Q: The design is a nanobody against the YodL-like protein from Bacillaceae.

Target: MLKELVGKRKKRFDVTLYQTPVFSQKKGYQEVYRLPVEENNHKECLDNVFKVFNISDCIPNDYGGRYVGTGDIISIEEGRNGQSFYQLQSGGWMKINRIRLR

Starting binder: QVQLVESGGALVQPGGSLRLSCAASGFTVSDYAMRWYRQAPGKEREWVAAIAPFSTYKTYEDSVKGRFTISRDDARNTVYLQMNSLKPEDTAVYYCAADKMDVGRVSFGRGGYVHWGQGTQVTVSS

Predicted complex (target, then binder):
Amino acid sequence: MLKELVGKRKKRFDVTLYQTPVFSQKKGYQEVYRLPVEENNHKECLDNVFKVFNISDCIPNDYGGRYVGTGDIISIEEGRNGQSFYQLQSGGWMKINRIRLR
Amino acid sequence: QVQLVESGGALVQPGGSLRLSCAASGFTVSDYAMRWYRQAPGKEREWVAAIAPFSTYKTYEDSVKGRFTISRDDARNTVYLQMNSLKPEDTAVYYCAADKMDVGRVSFGRGGYVHWGQGTQVTVSS
């Protein structure tokens, strides 16, 4: 019962999006946006972020970055659970070390 | 010079399957954000699926997850939408769209679809 409720409750993720100044650059990442995302897990969170920044009606009016795509980095913060970094690579989102954020 | 040509739309019974194709010319499909959209009668065009450039990463609108699959064949420069377990609410004109990744300034990024196909009609009816 409690396990089922916990497994189905959406969590609040504090997401930060990083992009290089020019598409396909390998370094020089800058923070381009922050937003809250409510999803069940990191995989769904990353999927939600990709959708938001690839559907023109969903892109926030104050967004100044590119469509989210290959090479971009996303951090997910879960309050006391800490922070995780992901980069969209050829095989999908891959968890990465913070040091690659330069 | 960029062209997108959709094909494969048909009349099909509920529960059936169709495979849509989007043949591209004038650019390489793996370099672009390739997407499928659909527009049902009397409704606004809605996003269905996307495949990221230079990646196998794919994402789907919730109502088609598990039923539709987007894929890319680089050798044929073609994007596909495999549609299974079709429902009457999937009836729509389906459009392929290609958008060149913005290479401009981060603070002036632009959304939008540079190229659209003509569309292919899918009708799901008993």

How does it sit?

A: Its CDR2 lies against target F23, F50 and the L88 to W93 stretch, its framework meets target K51 and I55, and CDR3 reaches target F23, G65 and Y67. All structures and binding effects here are computed estimates, untested by experiment. Numbering is sequential along each chain, and residues are the binder's unless marked as the target's.

Q: What does S to L at position 55 do?

A: S55, in CDR2, hydrogen-bonds to the backbone of target Q89 and S90. With leucine, predicted binding is far weaker. No reliable pose emerges, perhaps because this site needs a small polar side chain.

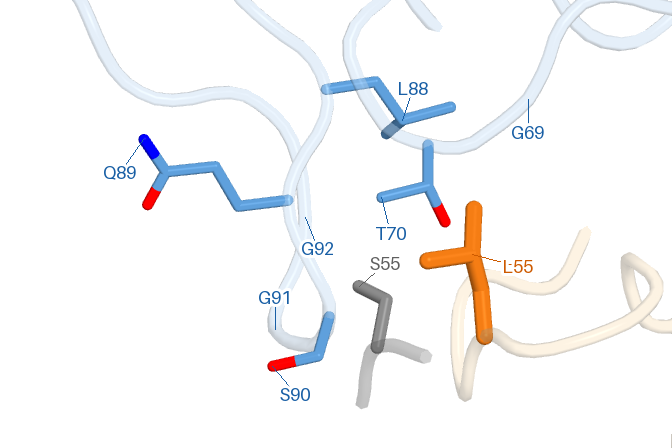
S to L at position 55 near target Q89 and S90, with the old side chain gray, the new orange and target residues blue. In every panel, a dashed line is a polar contact in that particular model; a bond that most other predictions lack is treated as absent in the text.

Q: And S to R at position 55?

A: This replaces the same hydrogen-bonding serine, and the predicted effect is strongly negative. The binder has no dependable placement, suggesting that polarity cannot make up for excess length.

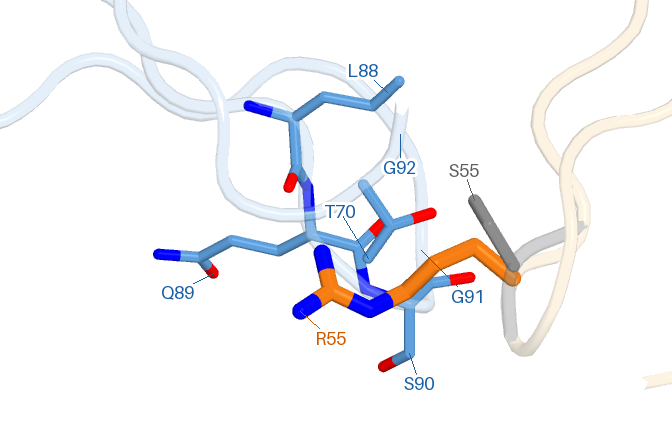
S to R at position 55, beside target Q89 and S90.

Q: What about S to I at position 55, V to G at 106 and S to G at 107?

A: Besides the S55 contacts, V106 has a backbone bond with target G65, while S107 has no regular partner. This is a much poorer predicted binder, with no clear pose. Losing S55 may be explanation enough.

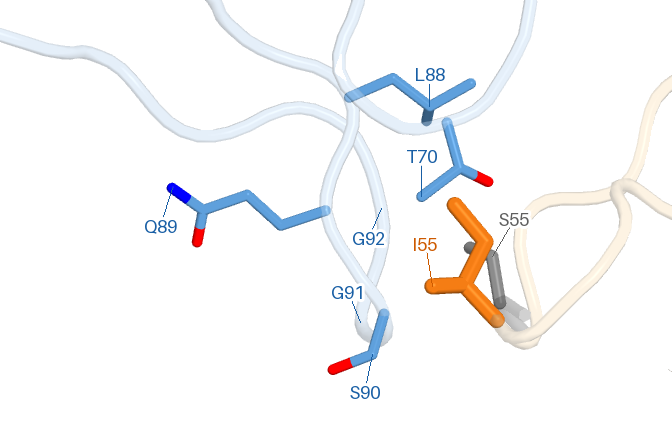
S to I at position 55, beside target Q89 and S90.

Q: How does G to V at position 104 fare?

A: G104, in CDR3, only grazes target R66. Valine is predicted to boost binding, and this variant becomes the current lead. V104 packs against target I59 and Y67 and forms a backbone bond with target G65, so a side chain here probably adds buried surface and steadies the loop.

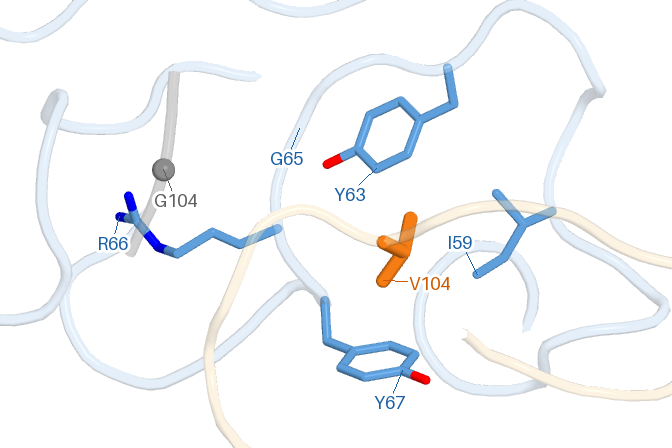
G to V at position 104, with target I59, G65 and Y67.

Q: Next, K to R at position 100, V to Y at 104 and V to T at 114?

A: V104 has those contacts, while K100 and V114 just brush target Y67. Predicted binding is stronger, and all three substitutions carry forward. Y104 lies on target G65 and R66, hydrogen-bonding to that arginine and the target P21 backbone. R105 gains contacts with target Y63 and G65, though V106 leaves target I59. Tyrosine plausibly contributes most, as the other two stay peripheral, but this step does not isolate it.

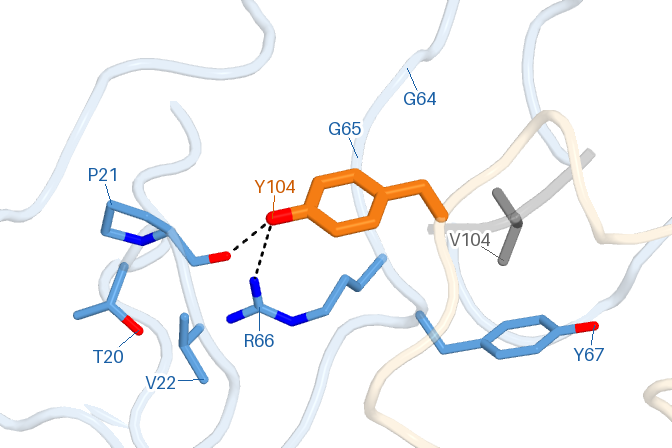
V to Y at position 104, with target P21, G65 and R66.

Q: What of P to A at position 53, T to N at 59 and D to K at 102?

A: The P53 backbone bonds to target T70, T59 bonds to target D47 and rests on target F50 and K51, and D102 skims target F23 and R66. The combination is expected to hurt greatly. It gives no trustworthy pose, and blame cannot be assigned.

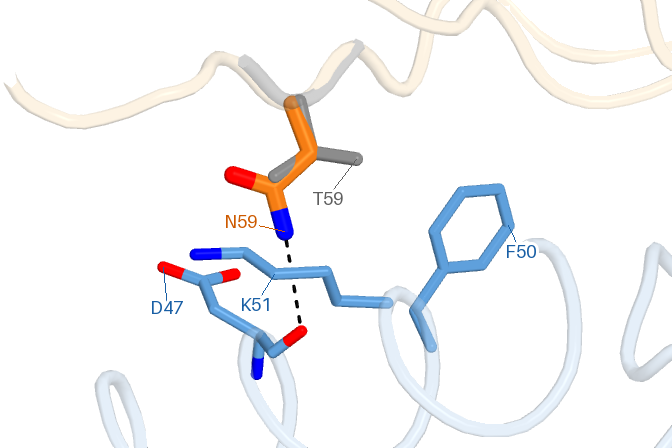
T to N at position 59, with target D47, F50 and K51.

Q: Does F to L at position 108 matter?

A: F108 sits against target I59, R66 and Y67. Predicted binding is about unchanged, so the current lead stays. Leucine makes no lasting contact, but V106 picks up target I59 and Y63, which may compensate.

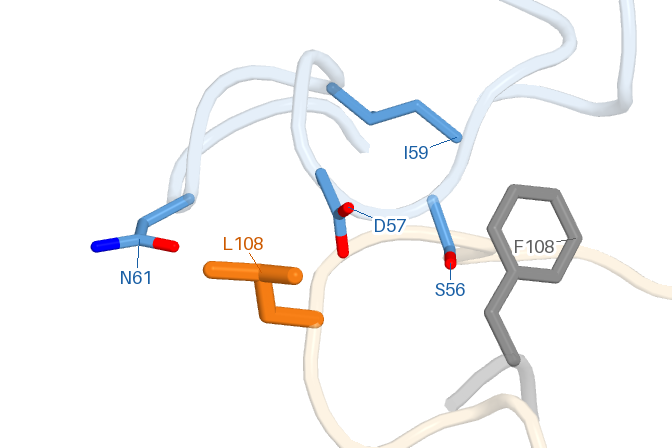
F to L at position 108, with target D57, I59 and N61.

Q: And R to T at position 35?

A: R35 hydrogen-bonds to the side chain and backbone of target N54 and leans on target Y67. The predicted effect is strongly negative. The pose becomes uncertain, and threonine is probably too short to reach those partners.

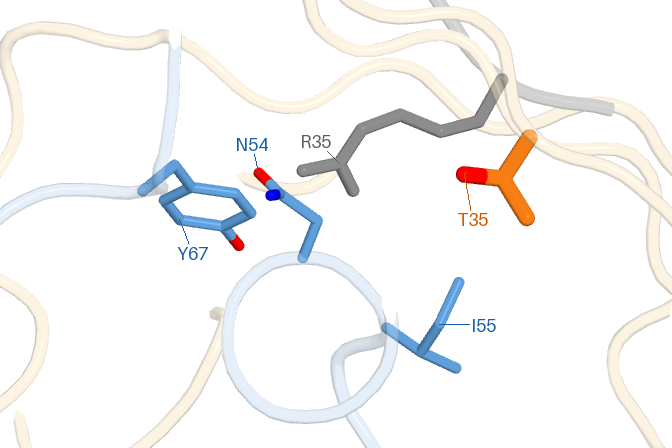
R to T at position 35, with target N54 and Y67.

Q: What happens with D to L at position 99?

A: D99 both touches and hydrogen-bonds to target Y67. The substitution is predicted to diminish binding. Leucine keeps the packing but cannot make the bond, and R35 loses its contact with that ring, so the acid may help organize this patch.

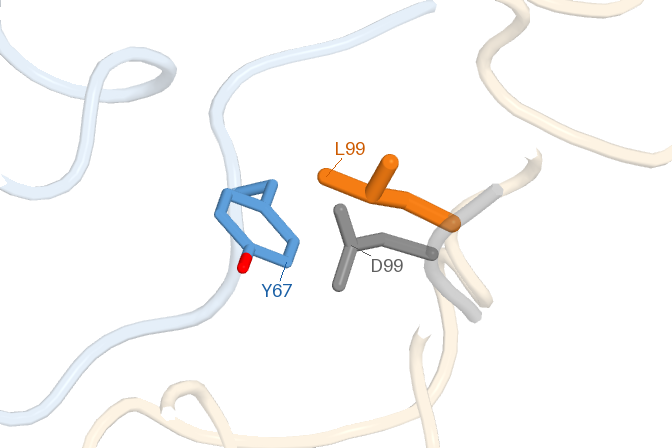
D to L at position 99, beside target Y67.

Q: What about P to A at position 53 alone?

A: Proline meets target T70 through a backbone hydrogen bond. The alanine variant is a better predicted binder and becomes the current lead. The bond persists and F54 now also contacts target T70, possibly because the backbone is freer. The earlier loss involving this substitution therefore probably came from position 59, 102 or both.

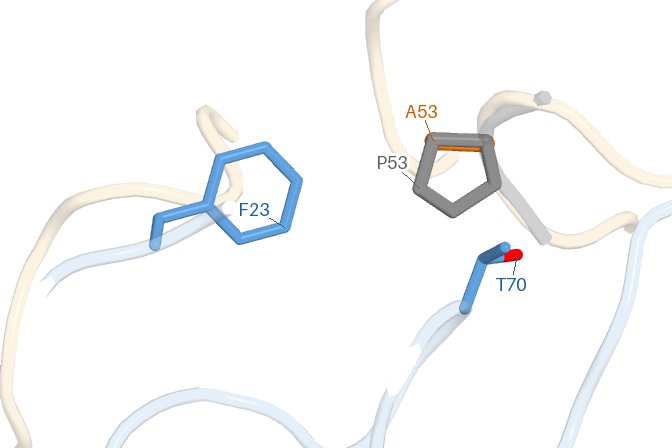
P to A at position 53, with target F23 and T70.

Q: Then S to K at position 55, M to I at 101 and V to Q at 103?

A: S55 holds target Q89 and S90, M101 packs against target F23 and Y67, and V103 hardly reaches target R66 and Y67. Predicted binding is much weaker. No settled pose appears, as with other bulky replacements of S55, though the accompanying substitutions may contribute.

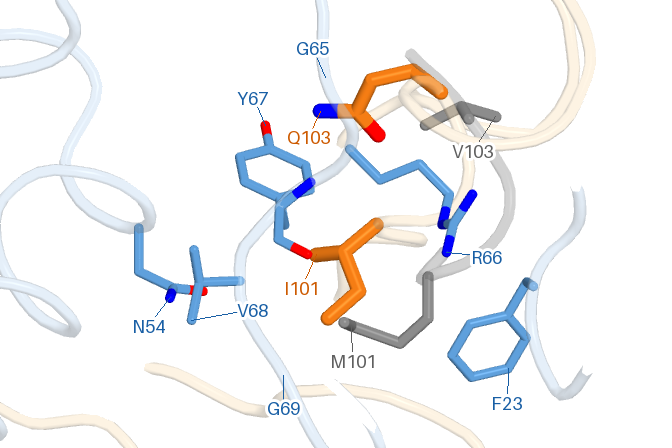
M to I at position 101 and V to Q at 103, with target F23, R66 and Y67.

Q: How about S to N at position 55, Y to F at 104 and R to F at 105?

A: S55 and Y104 make the bonds already described. R105 lies along target I59, Y63 and G64 and bonds to the backbone of target P60 and G65. The predicted effect is negative. N55 bonds to target T70 and Q89 but not target S90, F104 loses the tyrosine's hydrogen bonds, and F105 loses the one to target P60. Much packing survives, so the missing polar contacts are a likely cause.

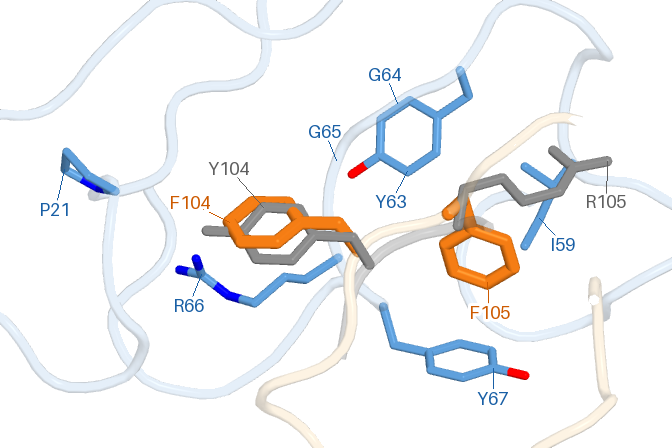
Y to F at position 104 and R to F at 105, with target P21, I59, Y63 and R66.

Q: And A to N at position 53, V to S at 103 and Y to Q at 104?

A: A53 bonds to target T70, V103 is marginal, and Y104 engages target P21, G65 and R66. This is a poorer predicted binder. N53 adds a bond to target T70, but Q104 makes little contact, and the salt bridge from D62 to target K51 disappears. Losing the aromatic ring may be the main cost.

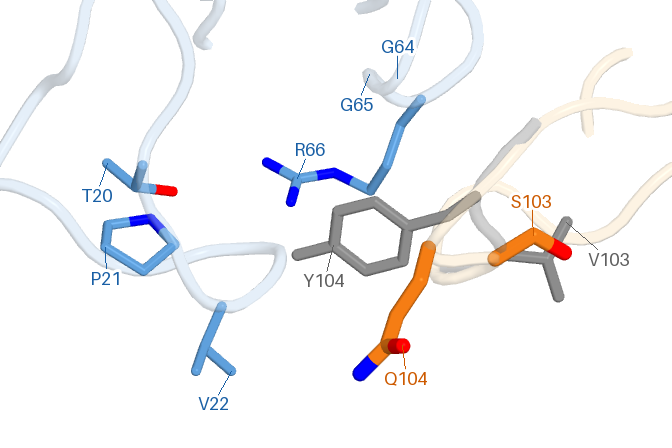
V to S at position 103 and Y to Q at 104, with target P21, G65 and R66.

Q: What follows from R to V at position 35, S to P at 55 and D to L at 99?

A: The old side chains hydrogen-bond to target N54, Q89, S90 and Y67. This step is predicted to diminish binding sharply. No credible pose remains, presumably because none of the new side chains can make those bonds.

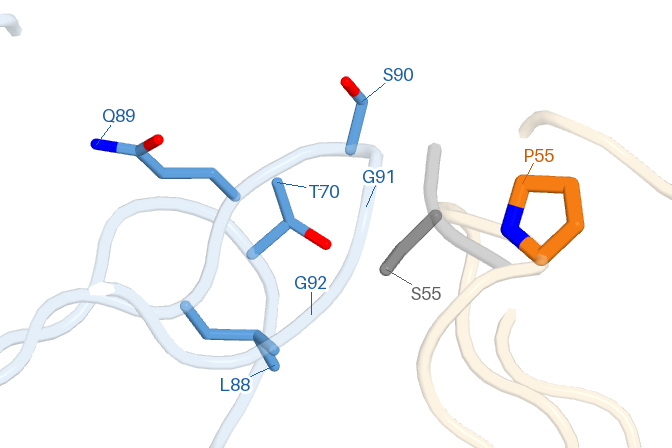
S to P at position 55, beside target Q89 and S90.

Q: What does R to K at position 105 do?

A: R105 spans target I59, P60, Y63, G64 and G65. The predicted effect is roughly neutral, and arginine stays. K105 makes backbone bonds with target G64 and G65, while V106 gains packing as F108 loses it, suggesting an adaptable stretch of loop.

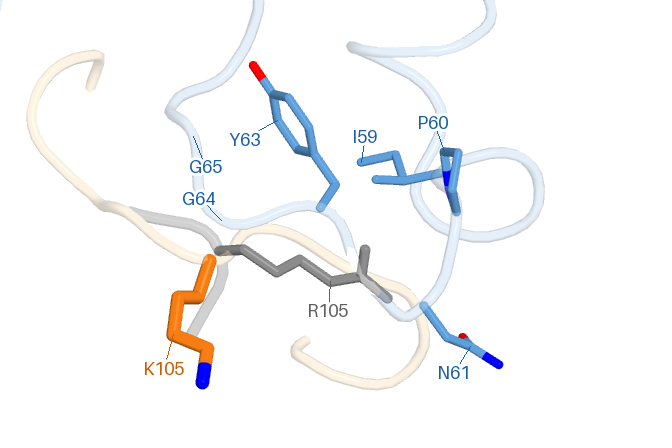
R to K at position 105, with target P60, G64 and G65.

Q: And M to R at position 101?

A: M101 rests against the rings of target F23 and Y67. Arginine is expected to hurt badly. It loses both contacts and merely brushes target R66, probably because a charge suits this hydrophobic spot poorly.

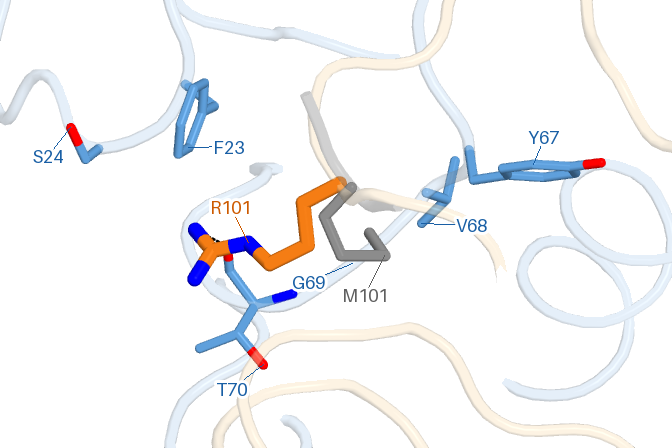
M to R at position 101, with target F23 and Y67.

Q: What about M to Y at position 101?

A: The same methionine contacts are at stake, and predicted binding is far weaker. Tyrosine touches target F23 and G69 but misses target Y67, while R105 and F108 each lose some packing. A rigid ring may not fit where flexible methionine does.

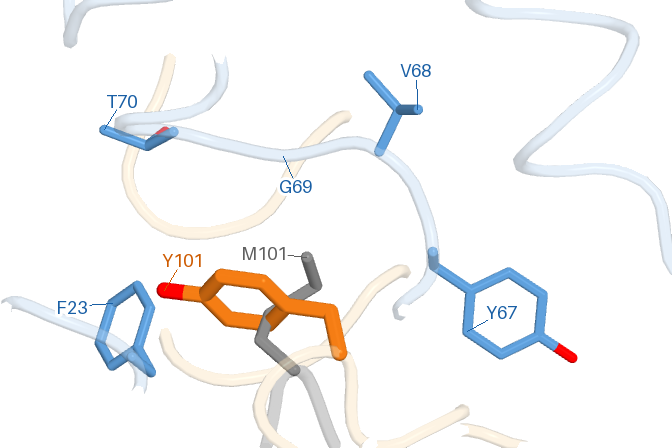
M to Y at position 101, with target F23, Y67 and G69.

Q: How do A to E at position 53, S to V at 55 and V to L at 103 fare?

A: A53 and S55 bond to target T70, Q89 and S90, while V103 sits at the fringe. The result is a much poorer predicted binder. Its placement is unresolved, in keeping with other nonpolar replacements of S55, although that cause is not isolated.

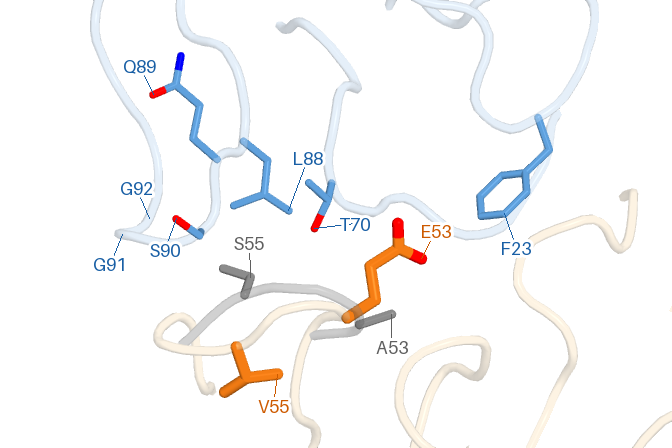
A to E at position 53 and S to V at 55, with target T70, Q89 and S90.

Q: And S to N at position 55, Y to H at 57 and R to V at 105?

A: Alongside the S55 and R105 contacts, Y57 bonds to target D47 and nestles among target F50, L88, G92 and W93. The predicted effect is strongly negative. H57 retains only target F50 and L88, N55 loses the bond to target S90, and V105 the one to target P60. The earlier N55 variant suffered less, which tentatively implicates position 57.

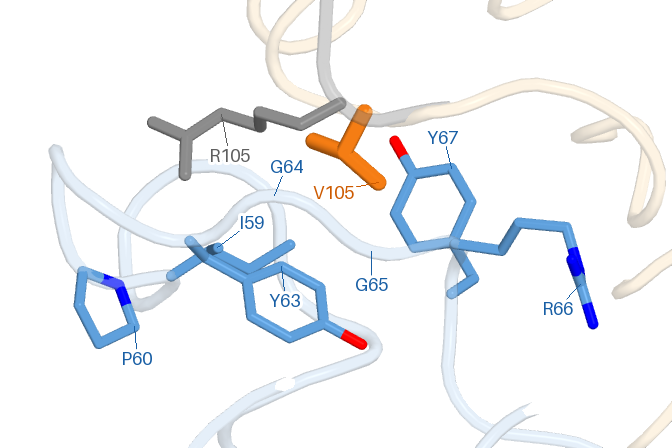
R to V at position 105, with target I59, P60, G65 and Y67.

Q: Which design comes out best overall?

A: The current lead, a far better predicted binder than the start, carries P to A at position 53, K to R at 100, G to Y at 104 and V to T at 114.

Its sequence: QVQLVESGGALVQPGGSLRLSCAASGFTVSDYAMRWYRQAPGKEREWVAAIAAFSTYKTYEDSVKGRFTISRDDARNTVYLQMNSLKPEDTAVYYCAADRMDVYRVSFGRGGYTHWGQGTQVTVSS

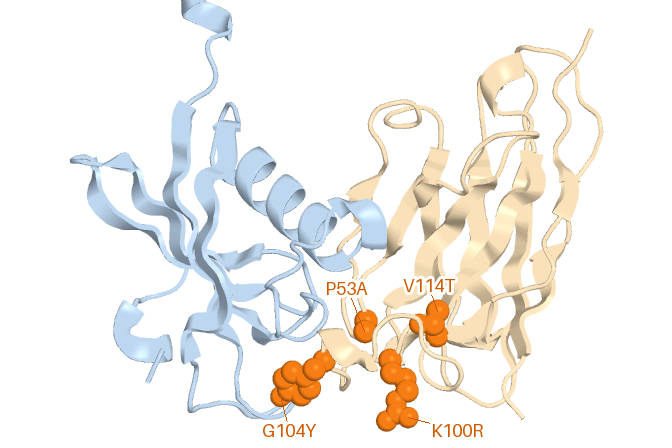
The final complex, with the target pale blue, the binder pale orange and side chains that differ from the start as orange spheres.

Q: What does this target want from a binder?

A: In CDR2, the predictions favor a small hydrogen-bonding serine at 55 against the target backbone, alanine over proline at 53 and, less certainly, tyrosine at 57. Around target N54, Y67 and F23, they favor long, polar R35, hydrogen-bonding D99 and flexible, hydrophobic M101. Position 104 appears best served by a ring that also hydrogen-bonds, while 105 and 108 tolerate conservative changes. They disfavor bulky or nonpolar residues at 55, a short side chain at 35, a nonpolar one at 99, and a positive charge or large ring at 101.